# Fitting a nanobody to a methyltransferase strand

An exposed strand offers backbone hydrogen bonds, but a binder must also suit the greasy and charged side chains around it. That is the problem at this site on a SAM-dependent methyltransferase from Betaproteobacteria. All structures and binding effects here are model predictions, not experimental findings.

Target: MNTLPFSPAAERNQQPILDVLRQVLPAQGAALEIASGTGQHAVWFAAGLPGWTWQPTDFDASALPAIAARAAAAGLTRVLPPLRLDVLAPRWPADGPAFDDAPSRVFDAVYCANMLHIAPWATCAALMRGAARHLAPDGVLITYGPYLEDGVPTSPGNLDFDASLRARDPGWGLRRLADVAQEAQAAGLVLRERHGMPANNLLLVWAREPRAASPLHPSTPPSRSPDTPHAQNPQRPV

Starting nanobody: QVQLVESGGGLVQPGRSLRLSCAASGYTFRYYWLAWYRQAPGKQRELVASITYRGKTDYADSVKGRFTISRDNGKNTVYLQMNSLKPEDTAVYYCNVDALSYWGQGTQVTVSS

Predicted complex (target, then binder):
């Protein structure tokens, strides 16, 4: 193997993403990366966040040796050995010890770039539910990529990209932010931050809603009530 | 059903100010990304201002320097202070929580001499 696989997109976006990660993330933590691909992000972010360990993953086992080789070439032991992980599997990872096995692993960040639009829609709900299961109490899920947004124009380039994705697979395509937010809410995650990124992309920060807060329930929200009780109980007398 | 209640709109002359407020039943705004949108007759709804959980603000270019979004977590309210109003600001204004597709009736702002 004389050369490692290369993503021009990862090279272009790694520094703008790192700049936001430094604003959003605490000084120390453990990160789980979903869909690490070439491993370029894992290496760049572990180098740029020296208090962080980075757990790369990909659903495609054939991607893992290159991720490991890239981390080794950079001398970065804080990039852990990559794992095969399919977000649709009931266990994360499905092969070998799962993160939920004792002793359990929790993460201060779950990071996923450029997966939601080039994977079946079901991976959105699966990502949200899996992140909610594995985040530390104050942890965040970070998703990055192109999105469709009500009230914000989509670039012609991203519209063409959306059309090309749908032509390749009818289950692919740019996702509406409102639809992604709905899946996040169903998993108990709320949008805390929306960062506009180059090329009409977004970096989105999701986190658990604390138990004491009134949760959002789009299918069964309370009607206009003058005395709104504690939201942890879904059955609420009127 | 989530209900968002916007208030504070009205008819004002150019150069004047208005302050919009928004509350939601059943929400605790503290933990959410919050935003104001507007929709003029015959136009698409547009994002005007947003504020993050930690208070970082962002604005459309057309309102930068004139509008200020703020949040009061103790009162569970998001505000839009609109200064130096122009006829182009005439629209129905809507608040939004968590980027969801739930909208109140909005509040009409009309800027006319």
């Amino acid at each position: 193997m004389n050369t490692l696989p290369f993503s021009p997109a990862a090279e272009r976006n790694q520094q703008p993403i790192l700049d936001v990660l430094r604003q959003v993330l605490p000084a120390q933590g453990a990160a789980l990366e979903i869909a690490s691909g070439t491993g370029q992000h894992a290496v760049w972010f572990a180098a740029g966040l020296p208090g962080w360990t980075w757990q790369p993953t990909d659903f495609d086992a054939s991607a893992l040796p290159a991720i490991a080789a890239r981390a080794a070439a950079a001398g970065l032991t804080r990039v852990l050995p990559p794992l095969r992980l399919d977000v649709l599997a009931p266990r994360w990872p499905a092969d070998g010890p799962a993160f939920d096995d004792a002793p359990s692993r929790v993460f201060d960040a779950v990071y996923c770039a450029n997966m939601l639009h080039i994977a079946p829609w079901a991976t959105c709900a699966a990502l949200m539910r899996g992140a909610a299961r594995h985040l530390a109490p104050d942890g965040v899920l970070i998703t990055y990529g192109p999105y469709l947004e009500d009230g914000v124009p989509t670039s012609p380039g991203n519209l063409d990209f959306d059309a090309s994705l749908r032509a390749r697979d009818p289950g692919w395509g740019l996702r509406r932010l409102a639809d992604v937010a709905q899946e996040a809410q169903a998993a108990g995650l709320v949008l805390r931050e929306r960062h506009g990124m180059p090329a009409n992309n977004l970096l989105l920060v999701w986190a658990r809603e604390p138990r004491a807060a009134s949760p959002l329930h789009p299918s069964t929200p309370p009607s206009r009530s003058p005395d709104t009780p504690h939201a942890q109980n879904p059955q609420r007398p009127v | 059903q989530v209900q968002l209640v916007e208030s504070g709109g009205g008819l004002v002359q150019p150069g004047r100010s208005l302050r919009l407020s928004c509350a939601a039943s059943g929400y605790t705004f503290r933990y959410y990304w919050l935003a104001w949108y507007r929709q003029a007759p015959g136009k698409q709804r547009e994002l005007v201002a947003s504020i993050t959980y930690r208070g970082k603000t962002d604005y459309a270019d057309s309102v930068k320097g004139r509008f200020t979004i703020s949040r009061d977590n103790g009162k569970n309210t998001v505000y839009l202070q609109m200064n130096s109003l122009k006829p182009e600001d005439t629209a129905v204004y809507y608040c939004n929580v968590d980027a969801l597709s739930y909208w109140g009736q909005g509040t009409q702002v009309t800027v006319s001499s």

Numbering runs sequentially along each chain, not by an antibody scheme. Every swap is in the nanobody and is made on the template, the best design so far.

## The CDR1 and CDR3 flanks

Problem: Would you expect p.Tyr31Arg, in CDR1, to destabilise the complex?

Solution: Yes, severely, the model predicts. Tyr31 rests against target Pro210 and Ala213, whereas the arginine design finds no reliable pose. A flexible cation may replace that ring poorly in this setting.

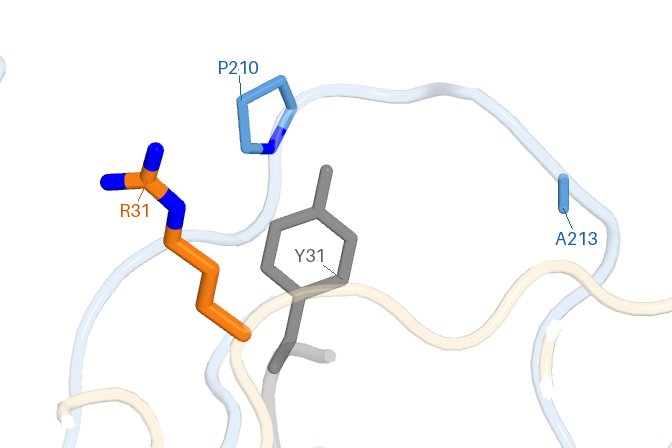
The p.Tyr31Arg swap near Pro210 and Ala213, with the old side chain gray, the new one orange and target residues blue. Only one of the repeated predictions is pictured each time, with dashes for its possible hydrogen bonds; the text counts only contacts that most of the models share.

Problem: Does p.Ser101Lys, in CDR3, make the nanobody bind less or more avidly?

Solution: Far less avidly, by prediction. Ser101 only grazes target Asp150, Arg176 and Ala178. With lysine, no convincing complex forms, perhaps because of its length or its charge near Arg176.

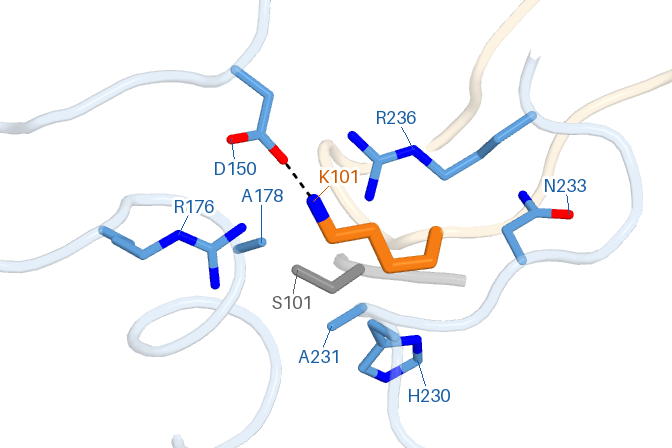
The p.Ser101Lys swap, with target residues including Asp150, Arg176 and Ala178.

Problem: In which direction does p.Ser101Tyr shift affinity?

Solution: Downward; predicted affinity drops steeply. An uncharged ring also leaves the pose uncertain, which suggests that bulk alone is troublesome beside target Arg176 and Ala178.

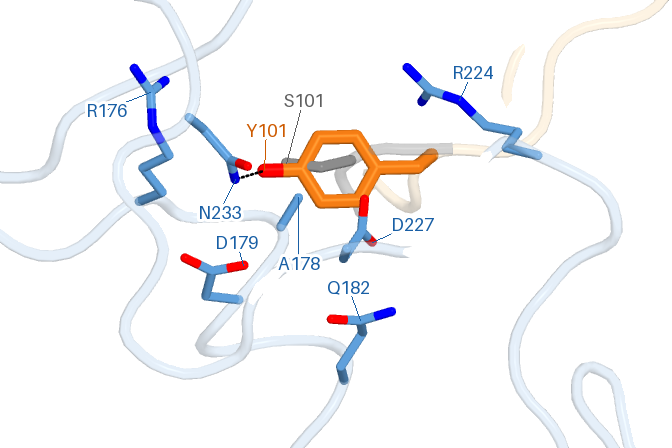
The p.Ser101Tyr swap, with target residues including Arg176, Ala178 and Asp179.

Problem: Would p.Tyr31Asn/p.Tyr32Arg/p.Tyr53Arg, spanning CDR1 and CDR2, mature affinity?

Solution: No, it greatly erodes modelled affinity, leaving no dependable pose. Besides Tyr31, it removes Tyr32, which touches target Val190 and Leu216 and hydrogen-bonds to Glu209, and Tyr53, which lies against target Arg192 and pairs with its backbone. No single swap can be blamed.

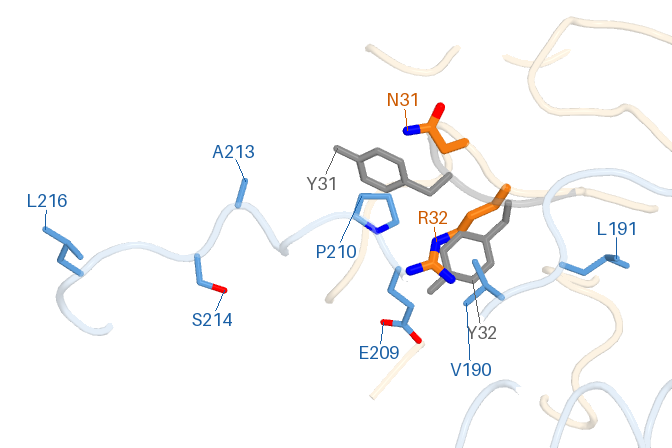
The p.Tyr32Arg and p.Tyr31Asn swaps, with target residues including Val190, Glu209 and Pro210.

## Loops around Val190 and Leu191

Problem: What does p.Arg30Ser/p.Tyr31Arg/p.Asp98Asn, in CDR1 and CDR3, do to the strength of the complex?

Solution: It strengthens the modelled complex, and this design becomes the template. The pose shifts. Asn98 keeps aspartate's contact with target Val190 and its hydrogen bond to the Leu191 backbone, while trading contact with Leu216 for Leu191. A neutral amide may suit these greasy neighbours better than a carboxylate.

Position 30 has no steady contact either way. Arg31, damaging on its own, now touches target Pro210 despite the like charge of Arg192 nearby. The credit belongs to the combination.

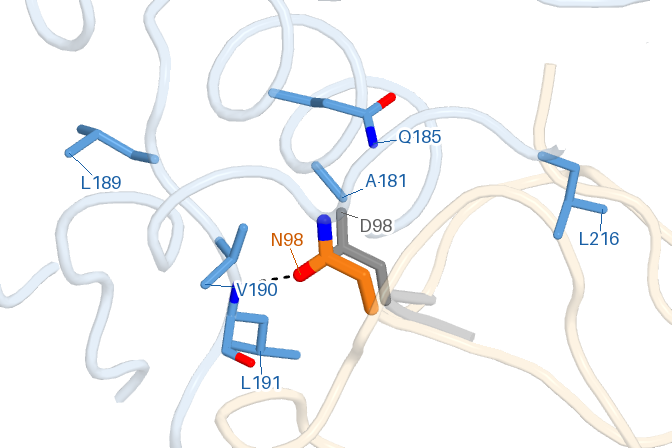
The p.Asp98Asn swap, with target residues including Val190, Leu191 and Leu216.

Problem: Would you expect p.Gly26Ile, in CDR1, to destabilise the complex?

Solution: Yes, the complex is likely destabilised. Gly26 brushes target Ser214, but isoleucine finds no lasting partner, although the shifted pose brings binder Thr28 against target Pro210. The loop may need glycine's flexibility.

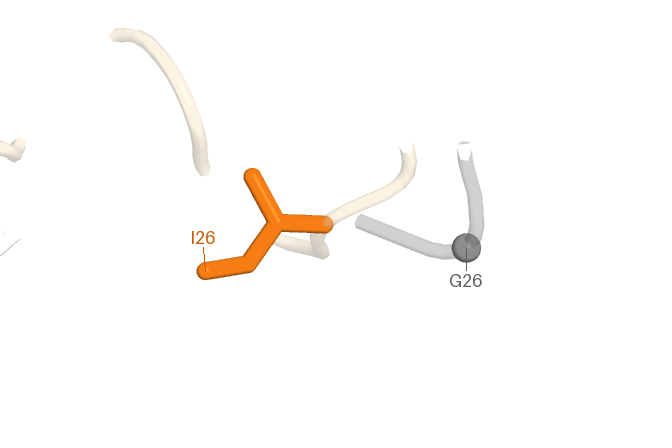
The p.Gly26Ile swap, with the old binder laid onto the new pose and no target residue near enough to draw.

Problem: Does p.Tyr27Arg/p.Tyr53Phe/p.Asn98Ile, touching all three CDRs, bind less or more avidly than the template?

Solution: Much less avidly, according to the model, which cannot place it reliably. In the template, Tyr27 has no steady contact and Tyr53 leans on target Arg192. Isoleucine cannot supply a side-chain hydrogen bond to the target's Leu191 backbone, a plausible cost, though the swaps are not separated.

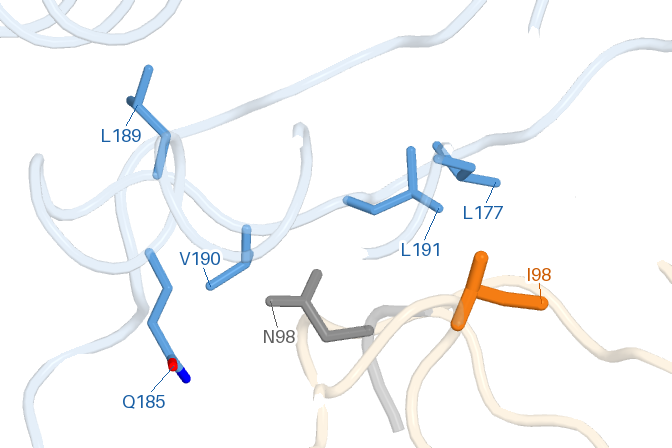
The p.Asn98Ile swap laid onto the earlier pose, with target residues including Val190 and Leu191.

Problem: In which direction does p.Arg31Val/p.Tyr32Phe/p.Ser101Gly, in CDR1 and CDR3, shift affinity?

Solution: Sharply downward in the prediction, with no settled pose. Phenylalanine lacks the hydroxyl that Tyr32 offers target Glu209, and glycine lacks the one with which Ser101 now reaches target Arg176. These losses may outweigh removing Arg31's charge from beside target Arg192.

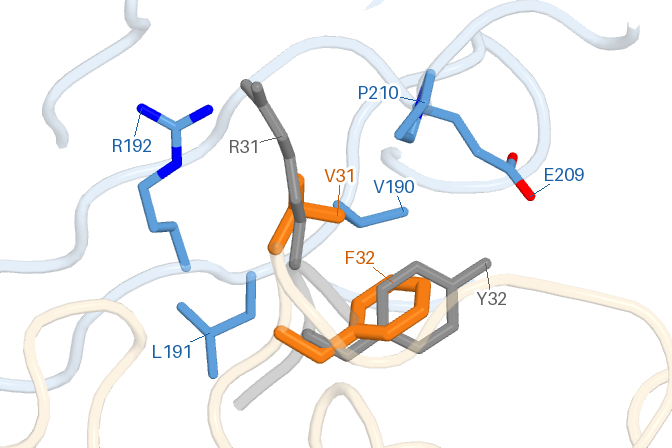
The p.Tyr32Phe and p.Arg31Val swaps, with target residues including Val190, Arg192 and Glu209.

Problem: Would p.Ala99Gln, in CDR3, count as affinity-maturing?

Solution: No, predicted affinity falls heavily. Ala99 sets its methyl against target Leu177, while the glutamine design has no trustworthy pose. A longer, polar side chain probably fits this greasy spot badly.

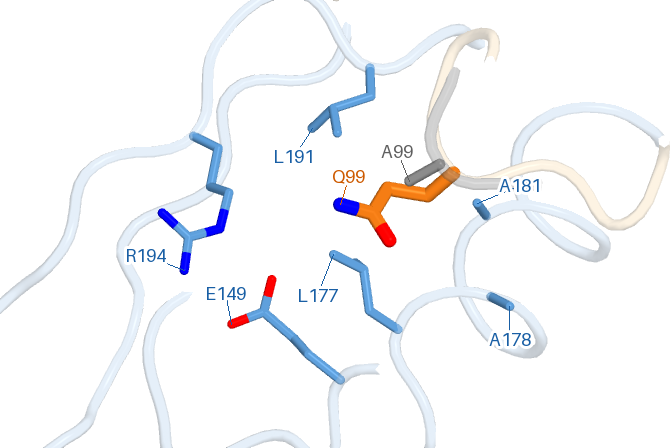
The p.Ala99Gln swap laid onto the earlier pose, with target residues including Leu177, Ala181 and Leu191.

## The strand and its surroundings

Problem: What does p.Trp33Ile, in CDR1, do to the strength of the complex?

Solution: It greatly weakens the modelled complex, leaving the pose unresolved. Trp33 pairs backbone to backbone with target Leu191 and lies across Leu191 and Arg194. Isoleucine has the same backbone groups, so the broad ring is probably what is missed.

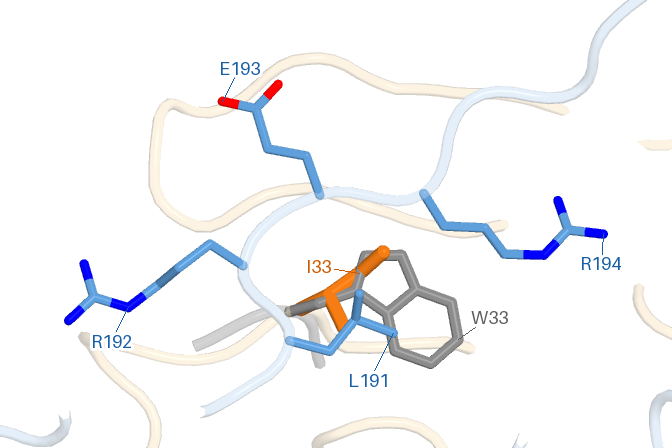
The p.Trp33Ile swap beside target Leu191, Arg192, Glu193 and Arg194.

Problem: Would you expect p.Gly26His/p.Ala99Ser/p.Leu100Trp, in CDR1 and CDR3, to destabilise the complex?

Solution: Yes, strongly, by prediction, and no credible pose emerges. Serine brings a hydroxyl toward target Leu177, tryptophan adds bulk where Leu100 meets target Ala181 and Gln182, and histidine may stiffen CDR1. Any of these could contribute.

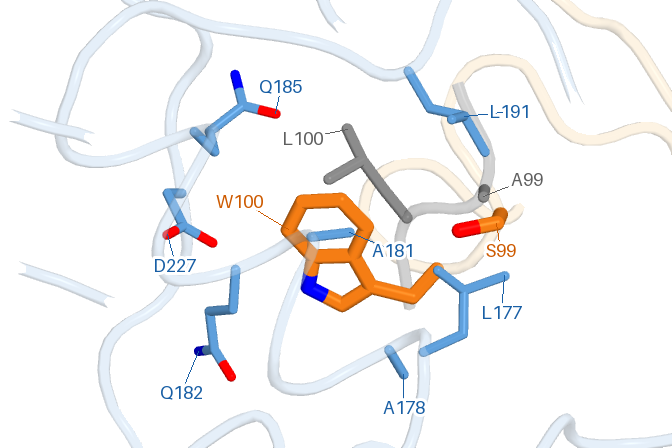
The p.Leu100Trp and p.Ala99Ser swaps, with target residues including Leu177, Ala181 and Gln182.

Problem: Does the p.Tyr27Val design, altered in CDR1, bind less or more avidly than the template?

Solution: Less avidly, the model suggests. Neither residue touches the target steadily, so the effect seems indirect. The pose moves: binder Lys56 gains a hydrogen bond to target Gln23, while binder Asn98 loses its packing against target Leu191.

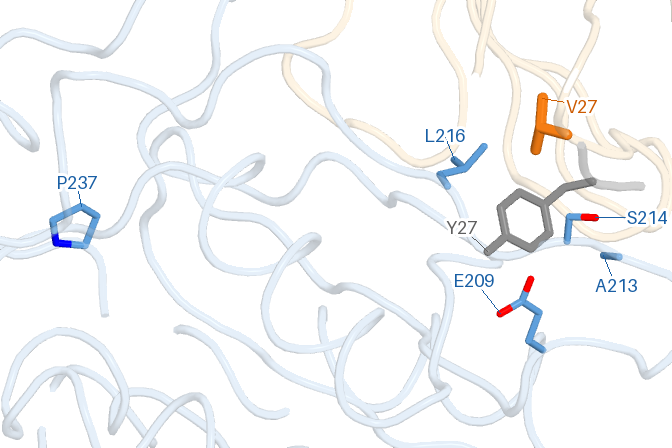
The p.Tyr27Val swap, with target residues including Ala213, Ser214 and Leu216.

Problem: In which direction does p.Tyr32Arg, in CDR1, shift affinity?

Solution: Upward; predicted affinity rises greatly, and this design becomes the template. In a shifted pose, arginine keeps the contact with target Val190 and turns tyrosine's hydrogen bond to Glu209 into a salt bridge. A long, partly greasy chain with a positive tip seems to satisfy both neighbours. Its earlier poor showing came with other swaps, on a different template.

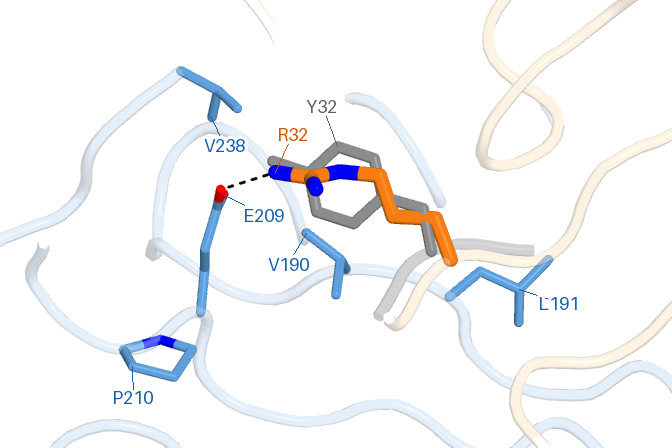
The p.Tyr32Arg swap, with target residues including Val190, Glu209 and Pro210.

## Around Leu177 and Glu193

Problem: Would p.Ala99Tyr, in CDR3, mature affinity?

Solution: No, it severely erodes computed affinity. Alanine's fit against target Leu177 gives way to an uncertain pose. Like glutamine, tyrosine may be too large and too polar at its tip.

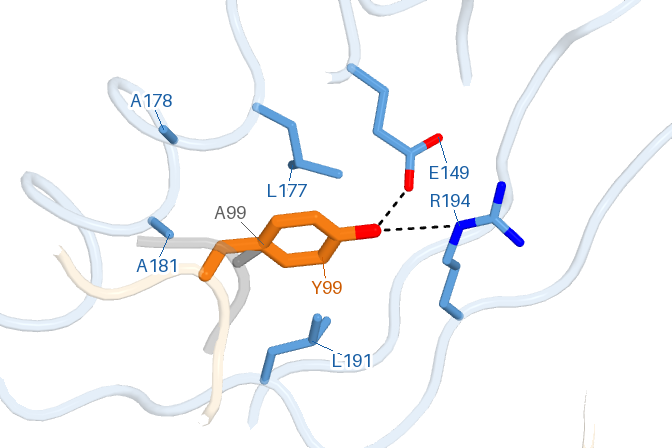
The p.Ala99Tyr swap, with target residues including Leu177, Leu191 and Arg194.

Problem: What does p.Arg31Asn/p.Arg54Asn/p.Ala99Leu, across all three CDRs, do to the strength of the complex?

Solution: It weakens the predicted complex. Asn31 still touches target Pro210, and Leu99 reaches target Leu191 and Arg194 as well as Leu177. Asn54, however, gives up arginine's salt bridge to target Glu193, its hydrogen bond to the Gln23 backbone and its contact with Val24. That may be the main cost, though it is not isolated.

As the pose shifts, binder Tyr27 meets target Gln185, binder Lys56 hydrogen-bonds to target Gln23, and binder Leu47 leaves target Val152.

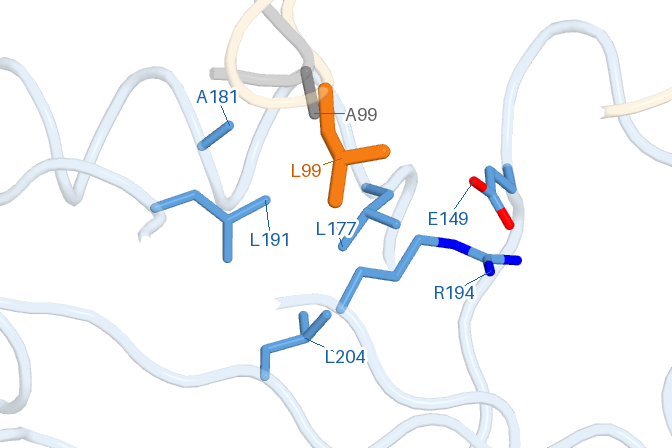
The p.Ala99Leu swap, with target residues including Leu177, Leu191 and Arg194.

## What the site asks of a binder

The best design carries p.Arg30Ser/p.Tyr31Arg/p.Tyr32Arg/p.Asp98Asn and is predicted to bind far better than the start, with a confidently modelled interface.

Final nanobody: QVQLVESGGGLVQPGRSLRLSCAASGYTFSRRWLAWYRQAPGKQRELVASITYRGKTDYADSVKGRFTISRDNGKNTVYLQMNSLKPEDTAVYYCNVNALSYWGQGTQVTVSS

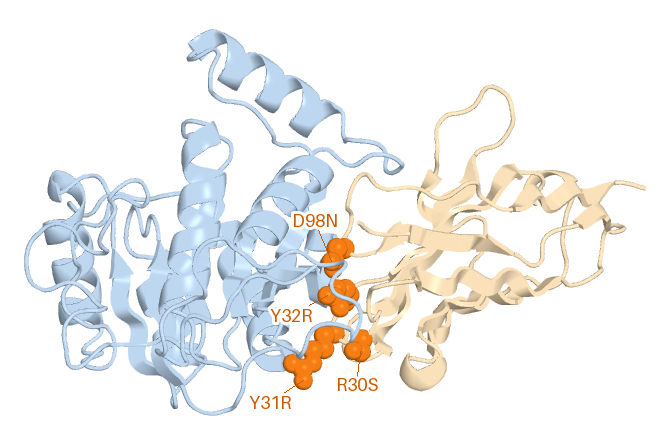
The final complex, with the target pale blue, the binder pale orange and side chains that differ from the start as orange spheres.

The predictions favor backbone pairing with the target strand, from binder Trp33 to Leu191 and binder Tyr53 to Arg192, with a broad ring at 33. They favor arginine at 32 facing target Glu209 and, less certainly, at 54 facing Glu193. Binder framework residues Arg45 and Leu47 add backbone bonds to target Gly151.

In CDR3, they favor asparagine at 98 by target Leu191, alanine at 99 against Leu177, leucine at 100 along the helix and a small serine at 101. The evidence for 98 and 100 comes only from combined swaps, and Arg31 depends on its context.

The predictions argue against large polar side chains at 99 and 101, and against replacing binder Gly26 or Tyr27 merely because they make little contact.